# Mutating a nanobody against a bacterial tetratricopeptide repeat-containing protein

The target, a bacterial tetratricopeptide repeat-containing protein: MLSTEHRQRLLDIANAGCSKGLVVEARAIYEGLLTLDPDMAPANIGLALSHIVLNEFAEGEELLREKVLAADPADQEARAMLGLCLTLAGRCNDAEDILEPLSREGGPRAELATTLLERARQ

The starting nanobody, numbered sequentially like the target: QVQLVESGGGLVQAGGSLRLSCAASGSTLLIEAMGWYRQAPGKERELVAAIRRVSGATYYADSVKGRFTISRDNAKNTVYLQMNSLKPEDTAVYYCAAKLAFFAELYWGQGTQVTVSS

Predicted structure:
């Protein structure tokens, strides 16, 4: 059984892998974490990121909506990621619906939402 | 992927000024903050100044407060470091860095040399 510290280190490694395009390796880590805890929000969000970096927007959206936001509609990380997914998919009205309330909540995710809204409104 | 390209380094006499630029390109949508680190030979890389993309909030190391000014041009995805009243101890390679949303690691430029002579 992995400790909370070990799980966080694995998440950090997987997220870094996604940023470098190492999607197969990152997904293996996310999926391993989800075997231990299928409802682990950070791992499901990371798995969605792994789809988004490959322009697999429908898969990313499904993960965020069905595995994270269904259980916690207020999750700021998932809402920001979904807003990014929808913006990159060219679904501007859908992105605005997610991003407008988030942009008013303060913090780094609100700042990101502001940036994404500007992109989506063009 | 984000690429950071620094420019503006060089040789200057103590008391002089230099202006560094860092242009970001590639997947810049996720940039939350940009800044400057420096590394002198045999020393650890240290944060010099940073600026948040949206709020514009700034940070300065104590050693440069009042002498250096960071600024940004979001339309060009560029940050600037105005370095005034330069001292020999400011001699270092200056690196641009970017913090992206969702990722813990910083993205780095190649560095530009600043040399301040006595």
């Amino acid at each position: 059984m992995l400790s909370t510290e070990h799980r966080q280190r694995l998440l950090d490694i997987a997220n870094a892998g996604c940023s470098k395009g190492l999607v197969v390796e990152a997904r293996a880590i996310y999926e391993g974490l989800l075997t231990l805890d299928p409802d682990m929000a950070p791992a499901n969000i990371g798995l969605a990121l792994s789809h988004i970096v490959l322009n697999e927007f429908a898969e990313g959206e499904e993960l965020l909506r069905e595995k994270v936001l269904a259980a916690d509609p207020a999750d700021q990380e998932a809402r920001a990621m979904l807003g990014l997914c929808l913006t990159l998919a060219g679904r501007c009205n859908d992105a605005e619906d997610i991003l407008e309330p988030l942009s008013r909540e303060g913090g780094p995710r609100a700042e990101l939402a502001t940036t994404l809204l500007e992109r989506a409104r063009q | 992927q984000v690429q950071l390209v620094e420019s503006g380094g060089g040789l200057v006499q103590a008391g002089g000024s230099l202006r560094l630029s860092c242009a970001a390109s590639g997947s810049t949508l996720l940039i939350e903050a940009m800044g400057w680190y420096r590394q002198a030979p045999g020393k650890e890389r240290e944060l010099v100044a940073a600026i948040r993309r949206v709020s514009g909030a700034t940070y300065y190391a104590d050693s440069v407060k009042g002498r250096f000014t960071i600024s940004r041009d979001n339309a060009k995805n560029t940050v600037y470091l105005q370095m005034n009243s330069l001292k020999p101890e400011d001699t270092a390679v200056y690196y641009c860095a970017a913090k992206l949303a969702f990722f813990a690691e910083l993205y780095w430029g190649q560095g530009t040399q600043v040399t301040v002579s006595s």

All structures here are computed, and the effect of each mutation is inferred from those predictions rather than measured.

## Trial 1. Ser55 to Thr

Ser55 to Thr, in the nanobody's CDR2 loop, is flagged as probably binding more tightly than the starting design. The serine only grazes the target's Glu111, whereas the threonine rests against it. Threonine keeps the hydroxyl and adds a methyl group, which plausibly fills a little space beside the glutamate. Elsewhere, the nanobody's Phe102 loses contact with target Arg109. The variant becomes the incumbent, the best design so far and the one to which the next mutation is applied.

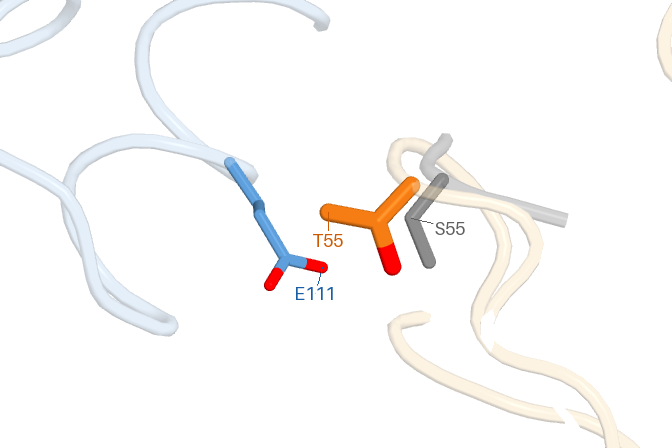
Ser55 to Thr beside target Glu111, with the old side chain in gray, the new one in orange and the target in blue. Each close-up shows one of several predicted models, with close polar atoms joined by dashes; the description keeps to bonds found in a majority of the models.

## Trial 2. Glu105 to Tyr

With Glu105 to Tyr, in CDR3, predicted binding goes down. The glutamate lies against target Ala16 and forms a salt bridge with Lys20. Tyrosine keeps the Ala16 contact but trades the salt bridge for a hydrogen bond to Ser19, and the nanobody's Phe102 loses contact with target Leu84. The cost could come from the missing charge or from fitting a bulky ring into the loop, and this trial cannot separate the two. Glu105 stays.

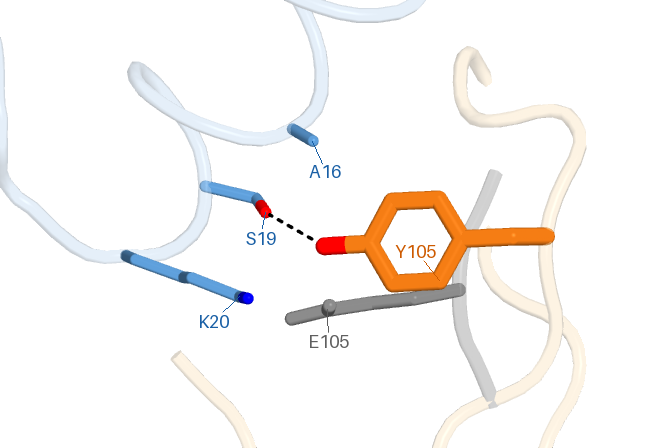
Glu105 to Tyr, with target Ala16, Ser19 and Lys20.

## Trial 3. Arg53 to Ala

Applied to the incumbent, Arg53 to Ala in CDR2 is predicted to be severely detrimental to binding. The arginine merely brushes target Thr115, yet without it the nanobody cannot be placed on the target with confidence. So faint a contact does not explain so large a loss. The long, positive side chain may support the loop's shape or complement nearby acidic residues. Arg53 is retained.

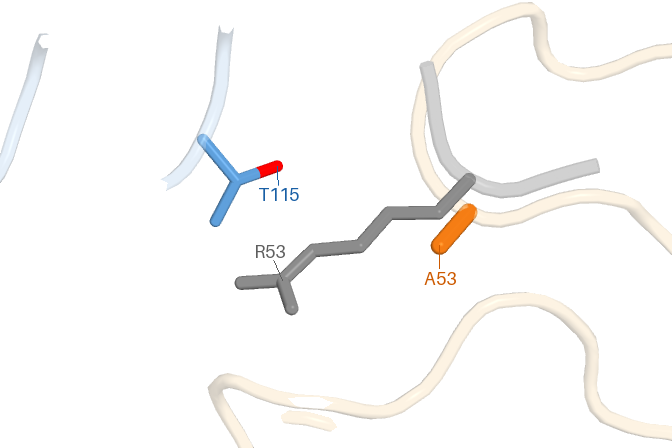
Arg53 to Ala, with target Thr115.

## Trial 4. Val54 to Ile

According to the prediction, the Val54 to Ile variant binds the target less well than the incumbent. This CDR2 valine sits against Glu111 and Thr114 on a target helix. Isoleucine, larger by one carbon, keeps those contacts and also reaches Thr115. Touching more of the target does not ensure a better fit, and the extra bulk may crowd a space that valine already fills. The mutation is dropped.

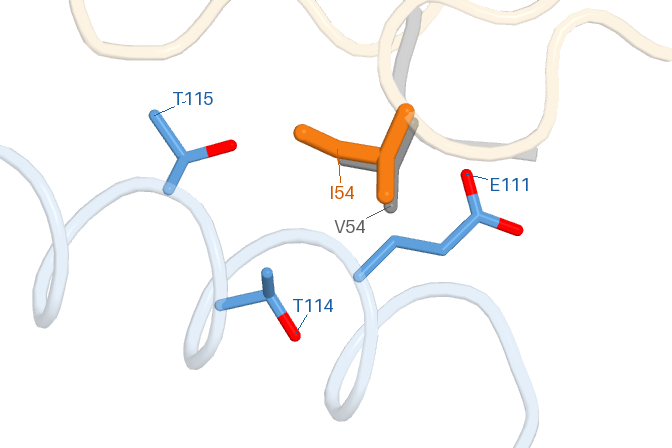
Val54 to Ile, with target Glu111, Thr114 and Thr115.

## Trial 5. Phe103 to Asn

Phe103 to Asn, in CDR3, comes out as probably tighter than the incumbent. The phenylalanine lies across target Asn15, Ser19 and Leu49, while the smaller asparagine touches Ala16 instead. The neighboring Phe102 also loses contact with target Leu84. These contacts alone do not account for the gain, but a small amide may suit the partly polar surface around Asn15 and Ser19 better than a hydrophobic ring does. Asn103 joins Thr55 in the new incumbent.

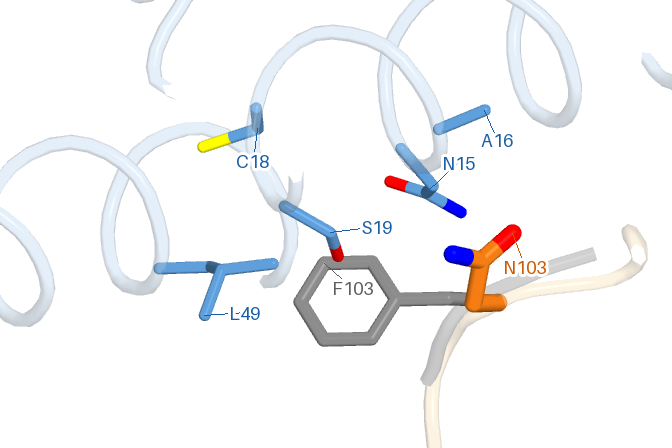
Phe103 to Asn, with target Asn15, Ala16, Cys18, Ser19 and Leu49.

## Trial 6. Glu32 to Phe

Predicted binding falls sharply with Glu32 to Phe, in CDR1. The glutamate forms a salt bridge with target Arg109, and the variant has no reliable bound arrangement. Phenylalanine removes the negative charge and puts a large nonpolar ring in its place, either of which could disrupt the fit beside the arginine. The incumbent keeps Glu32.

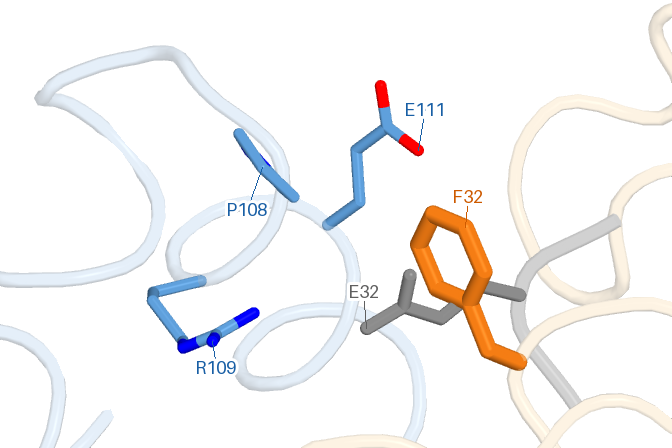
Glu32 to Phe, with target Pro108, Arg109 and Glu111.

## Trial 7. Leu30 to Thr

In this nanobody, Leu30 to Thr is predicted to be roughly neutral for binding. The CDR1 leucine meets target Leu84 and Leu112, and threonine touches the same residues. Its methyl group may supply enough nonpolar surface for this patch, which appears not to need a full leucine. With no clear gain, Leu30 remains.

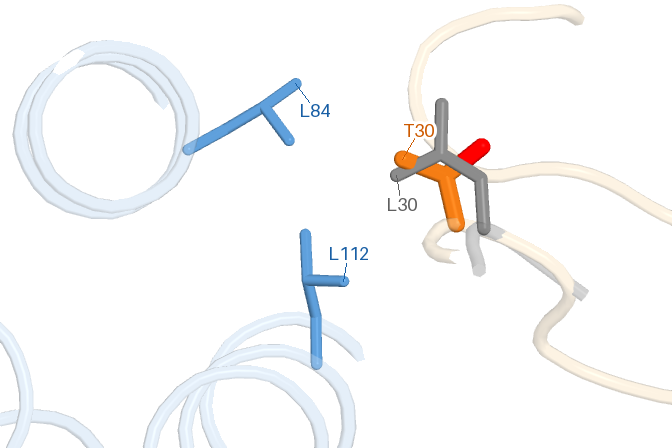
Leu30 to Thr, with target Leu84 and Leu112.

## Trial 8. Leu29 to Phe

The prediction has the Leu29 to Phe variant binding more weakly than the incumbent. In CDR1, the leucine contacts target Leu116, and the phenylalanine extends that reach to Leu84, Leu88 and Arg119. A ring among leucines looks like a good chemical match, but the other loops give something up. The nanobody's Arg52 loses its packing against target Glu111, and its Asn103 leaves Ala16. The ring may make room for itself by shifting the whole nanobody. Leu29 is kept.

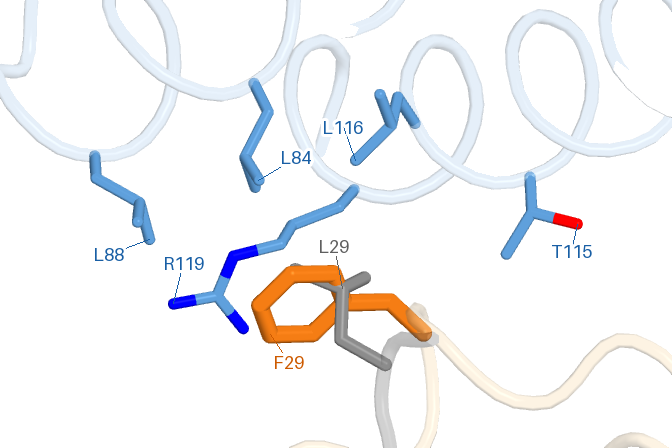
Leu29 to Phe, with target Leu84, Leu88, Thr115, Leu116 and Arg119.

## Trial 9. Val54 to Ser

Val54 to Ser is flagged as probably looser than the incumbent. Serine still meets target Glu111 but no longer reaches Thr114. New contacts elsewhere, from the nanobody's Gln1 to target Lys20 and from its Arg53 to Thr115, evidently do not compensate. Together with the isoleucine result, this suggests a space matched to valine, which a small polar side chain underfills. Val54 stays.

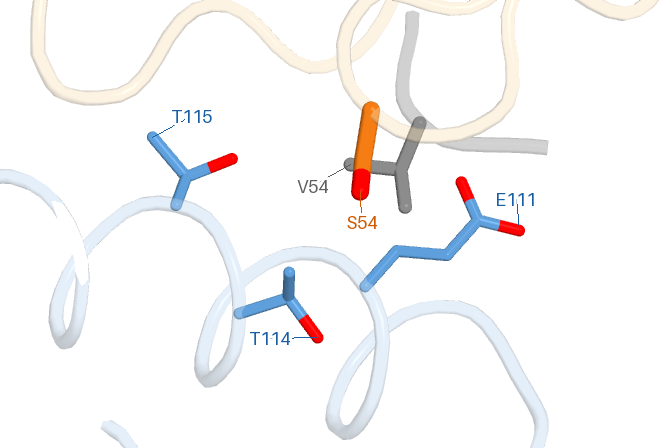
Val54 to Ser, with target Glu111, Thr114 and Thr115.

## Trial 10. Glu105 to Asp

With Glu105 to Asp, predicted binding stays about where it is. The shorter aspartate loses the salt bridge to target Lys20 and only skims Ala16. That salt bridge therefore seems dispensable, and the earlier cost of tyrosine more likely reflects its bulk or the removal of negative charge from this area. The incumbent is unchanged.

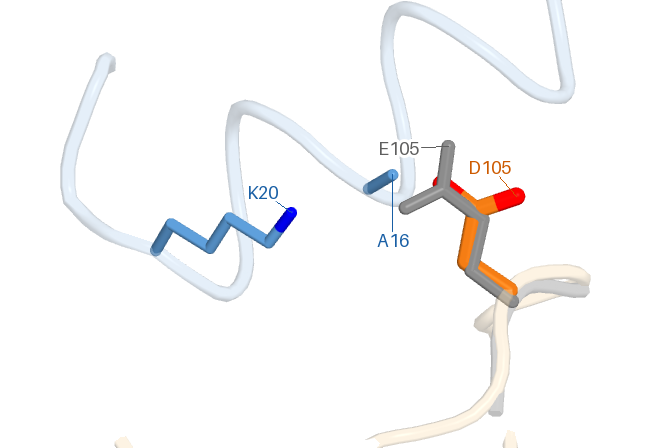
Glu105 to Asp, with target Ala16 and Lys20.

## Trial 11. Glu32 to Asp

Applied to the incumbent, Glu32 to Asp is predicted to be very damaging to binding. Where glutamate pairs with target Arg109, aspartate yields no trustworthy model of the complex. The charge is preserved and the side chain is only one methylene shorter, so this salt bridge probably depends on reach and geometry as well. The same substitution is harmless at position 105, which shows that how conservative a mutation is depends on its site. Glu32 is retained.

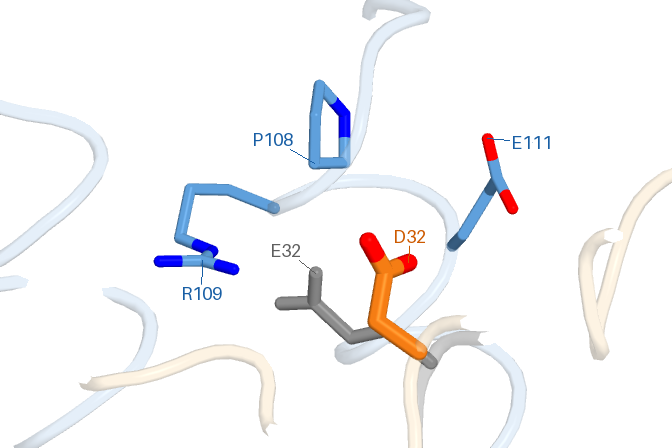
Glu32 to Asp, with the variant laid onto the earlier design's pose beside target Pro108, Arg109 and Glu111.

## Trial 12. Asn103 to Leu

According to the prediction, the Asn103 to Leu variant binds worse than the incumbent. Leucine gives up the contact with target Ala16 and settles against Asn15 and Ser19, much as phenylalanine does. The nanobody's Tyr107 gains a hydrogen bond to Ser19, while its Glu105 loses contact with Ala16. Leucine is close to asparagine in size, so the result supports a preference for polarity at this position. Asn103 stays.

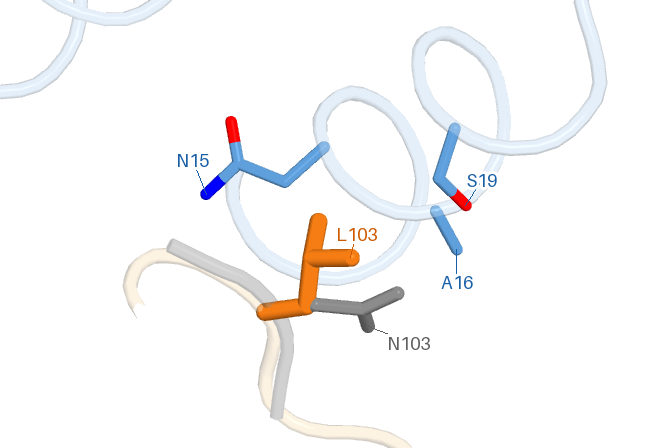
Asn103 to Leu, with target Asn15, Ala16 and Ser19.

## Trial 13. Phe102 to Asn

Phe102 to Asn, in CDR3, is flagged as probably far looser than the incumbent. The phenylalanine nestles among target Glu77, Ala80, Met81 and Leu112, a largely nonpolar site between helices. With asparagine, the model finds no dependable way to seat the nanobody. A small amide presumably cannot fill the site, even though the same substitution helps at the very next position. The mutation is dropped.

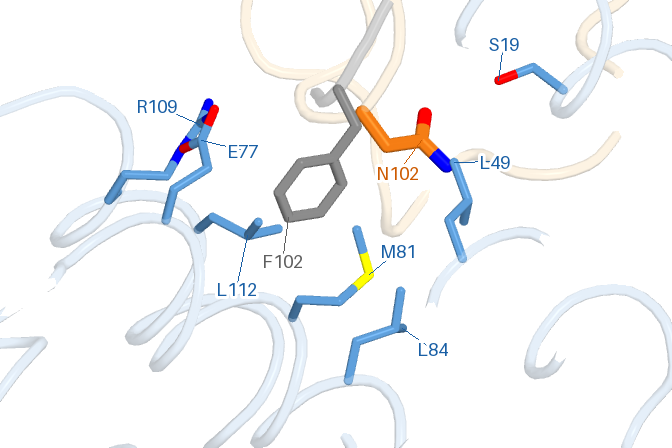
Phe102 to Asn, with the variant laid onto the earlier design's pose among target Ser19, Leu49, Glu77, Met81, Leu84, Arg109 and Leu112.

## Trial 14. Ala104 to Arg

Predicted binding hardly moves with Ala104 to Arg, in CDR3. The alanine touches target Asp12, and arginine keeps that contact, adds a salt bridge to it and reaches Gln8. The nanobody's Gln1 also meets target Lys20, but its Glu105 loses the salt bridge to that lysine. Gains and losses may cancel, or these charge pairs may simply contribute little. Ala104 remains.

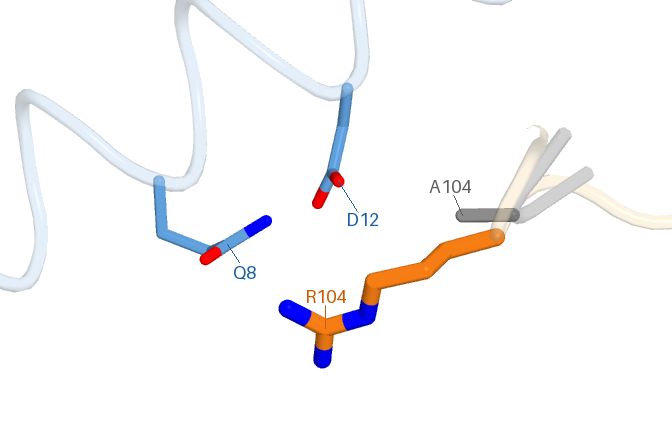
Ala104 to Arg, with target Gln8 and Asp12.

## Trial 15. Val54 to Leu

For this nanobody, Val54 to Leu is predicted to be strongly detrimental to binding. Valine fits against target Glu111 and Thr114, whereas the leucine variant has no convincing placement. Leucine is the same size as isoleucine but branches farther from the backbone, and it fares much worse. The site therefore appears sensitive to shape as well as volume, favoring a compact side chain branched at the beta carbon. Val54 is kept.

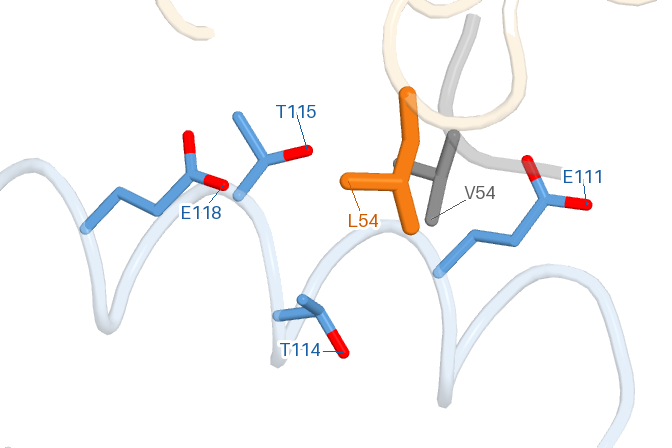
Val54 to Leu, with target Glu111, Thr114, Thr115 and Glu118.

## Trial 16. Phe102 to Trp

The Phe102 to Trp variant is predicted to bind the target better than the incumbent. Tryptophan keeps the contacts with target Ala80, Met81 and Leu112 and adds one with Arg109. It also forms a hydrogen bond to Glu77 and a backbone hydrogen bond with Asn15. The larger indole ring plausibly fills the site more completely, while offering an NH donor that phenylalanine lacks.

Elsewhere, the nanobody's Gln1 meets target Lys20, its Asn103 and Glu105 both leave Ala16, and the salt bridge from Glu105 to Lys20 disappears. The gain at position 102 appears to outweigh those losses. Trp102 joins Thr55 and Asn103 in the new incumbent.

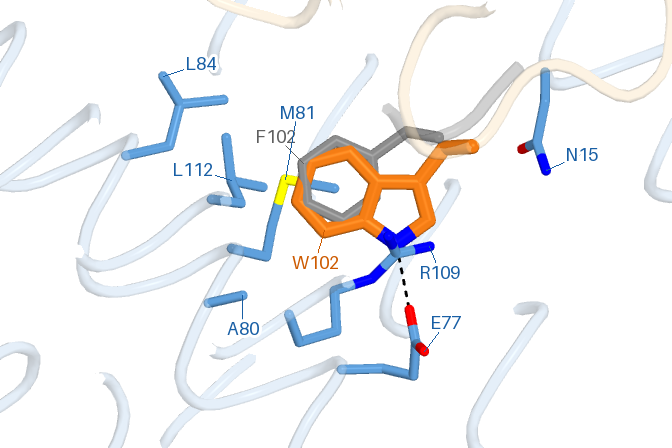
Phe102 to Trp, with target Asn15, Glu77, Ala80, Met81, Leu84, Arg109 and Leu112.

## Trial 17. Arg53 to Lys

Arg53 to Lys comes out as probably indistinguishable from the incumbent in binding. Like arginine, lysine makes only glancing contact with target Thr115. Since lysine is tolerated and alanine is not, the position seems to need length, positive charge or both, although the contacts do not show why. Arg53 stays.

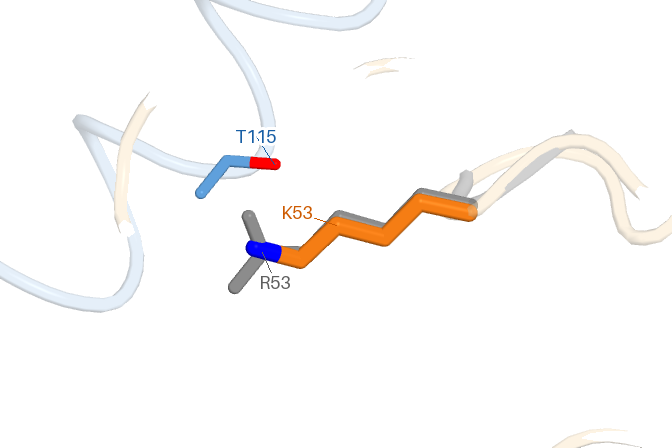
Arg53 to Lys, with target Thr115.

## The resulting design

The best design overall carries Ser55 to Thr, Phe102 to Trp and Phe103 to Asn. It is predicted to bind far better than the starting nanobody, and its interface is modelled with confidence. In this model, Asn103 forms a hydrogen bond to target Ser19, consistent with a preference for a polar side chain there.

Its sequence: QVQLVESGGGLVQAGGSLRLSCAASGSTLLIEAMGWYRQAPGKERELVAAIRRVTGATYYADSVKGRFTISRDNAKNTVYLQMNSLKPEDTAVYYCAAKLAWNAELYWGQGTQVTVSS

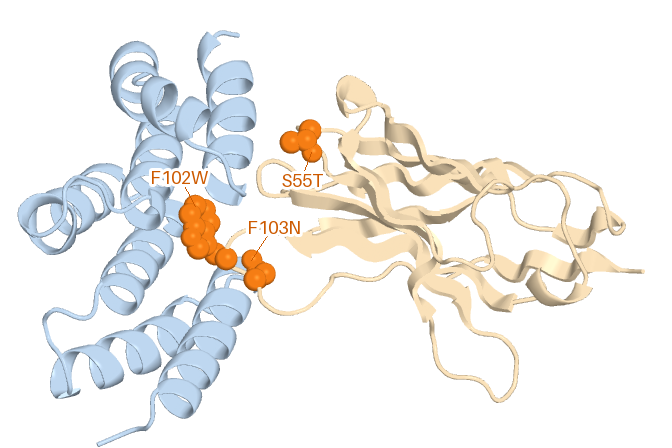
The whole final complex, with the target in pale blue, the nanobody in pale orange and the side chains that differ from the start as orange spheres.

## What this target wants from a binder

The predictions favor a large aromatic side chain at nanobody position 102, set among target Ala80, Met81 and Leu112. Tryptophan, which also hydrogen bonds to Glu77, does best of those tried. Beside it, position 103 favors polar asparagine over phenylalanine or leucine. In CDR1, position 32 calls for glutamate to pair with target Arg109, and even aspartate is a poor substitute.

In CDR2, the predictions favor valine at position 54 against target Glu111 and Thr114, threonine at 55, and a long basic residue at 53. Arg52 forms a salt bridge with target Glu111 but is never varied, so its importance is untested. There is more freedom at positions 30, 104 and 105, which accept threonine, arginine and aspartate respectively with little predicted change.

The predictions argue most strongly against a small polar residue at 102, a shorter or aromatic side chain at 32, alanine at 53 and leucine at 54. They also disfavor isoleucine or serine at 54 and aromatic rings at 29 and 105. On this surface, they reward matching the shape and polarity of each site more than simply adding contacts.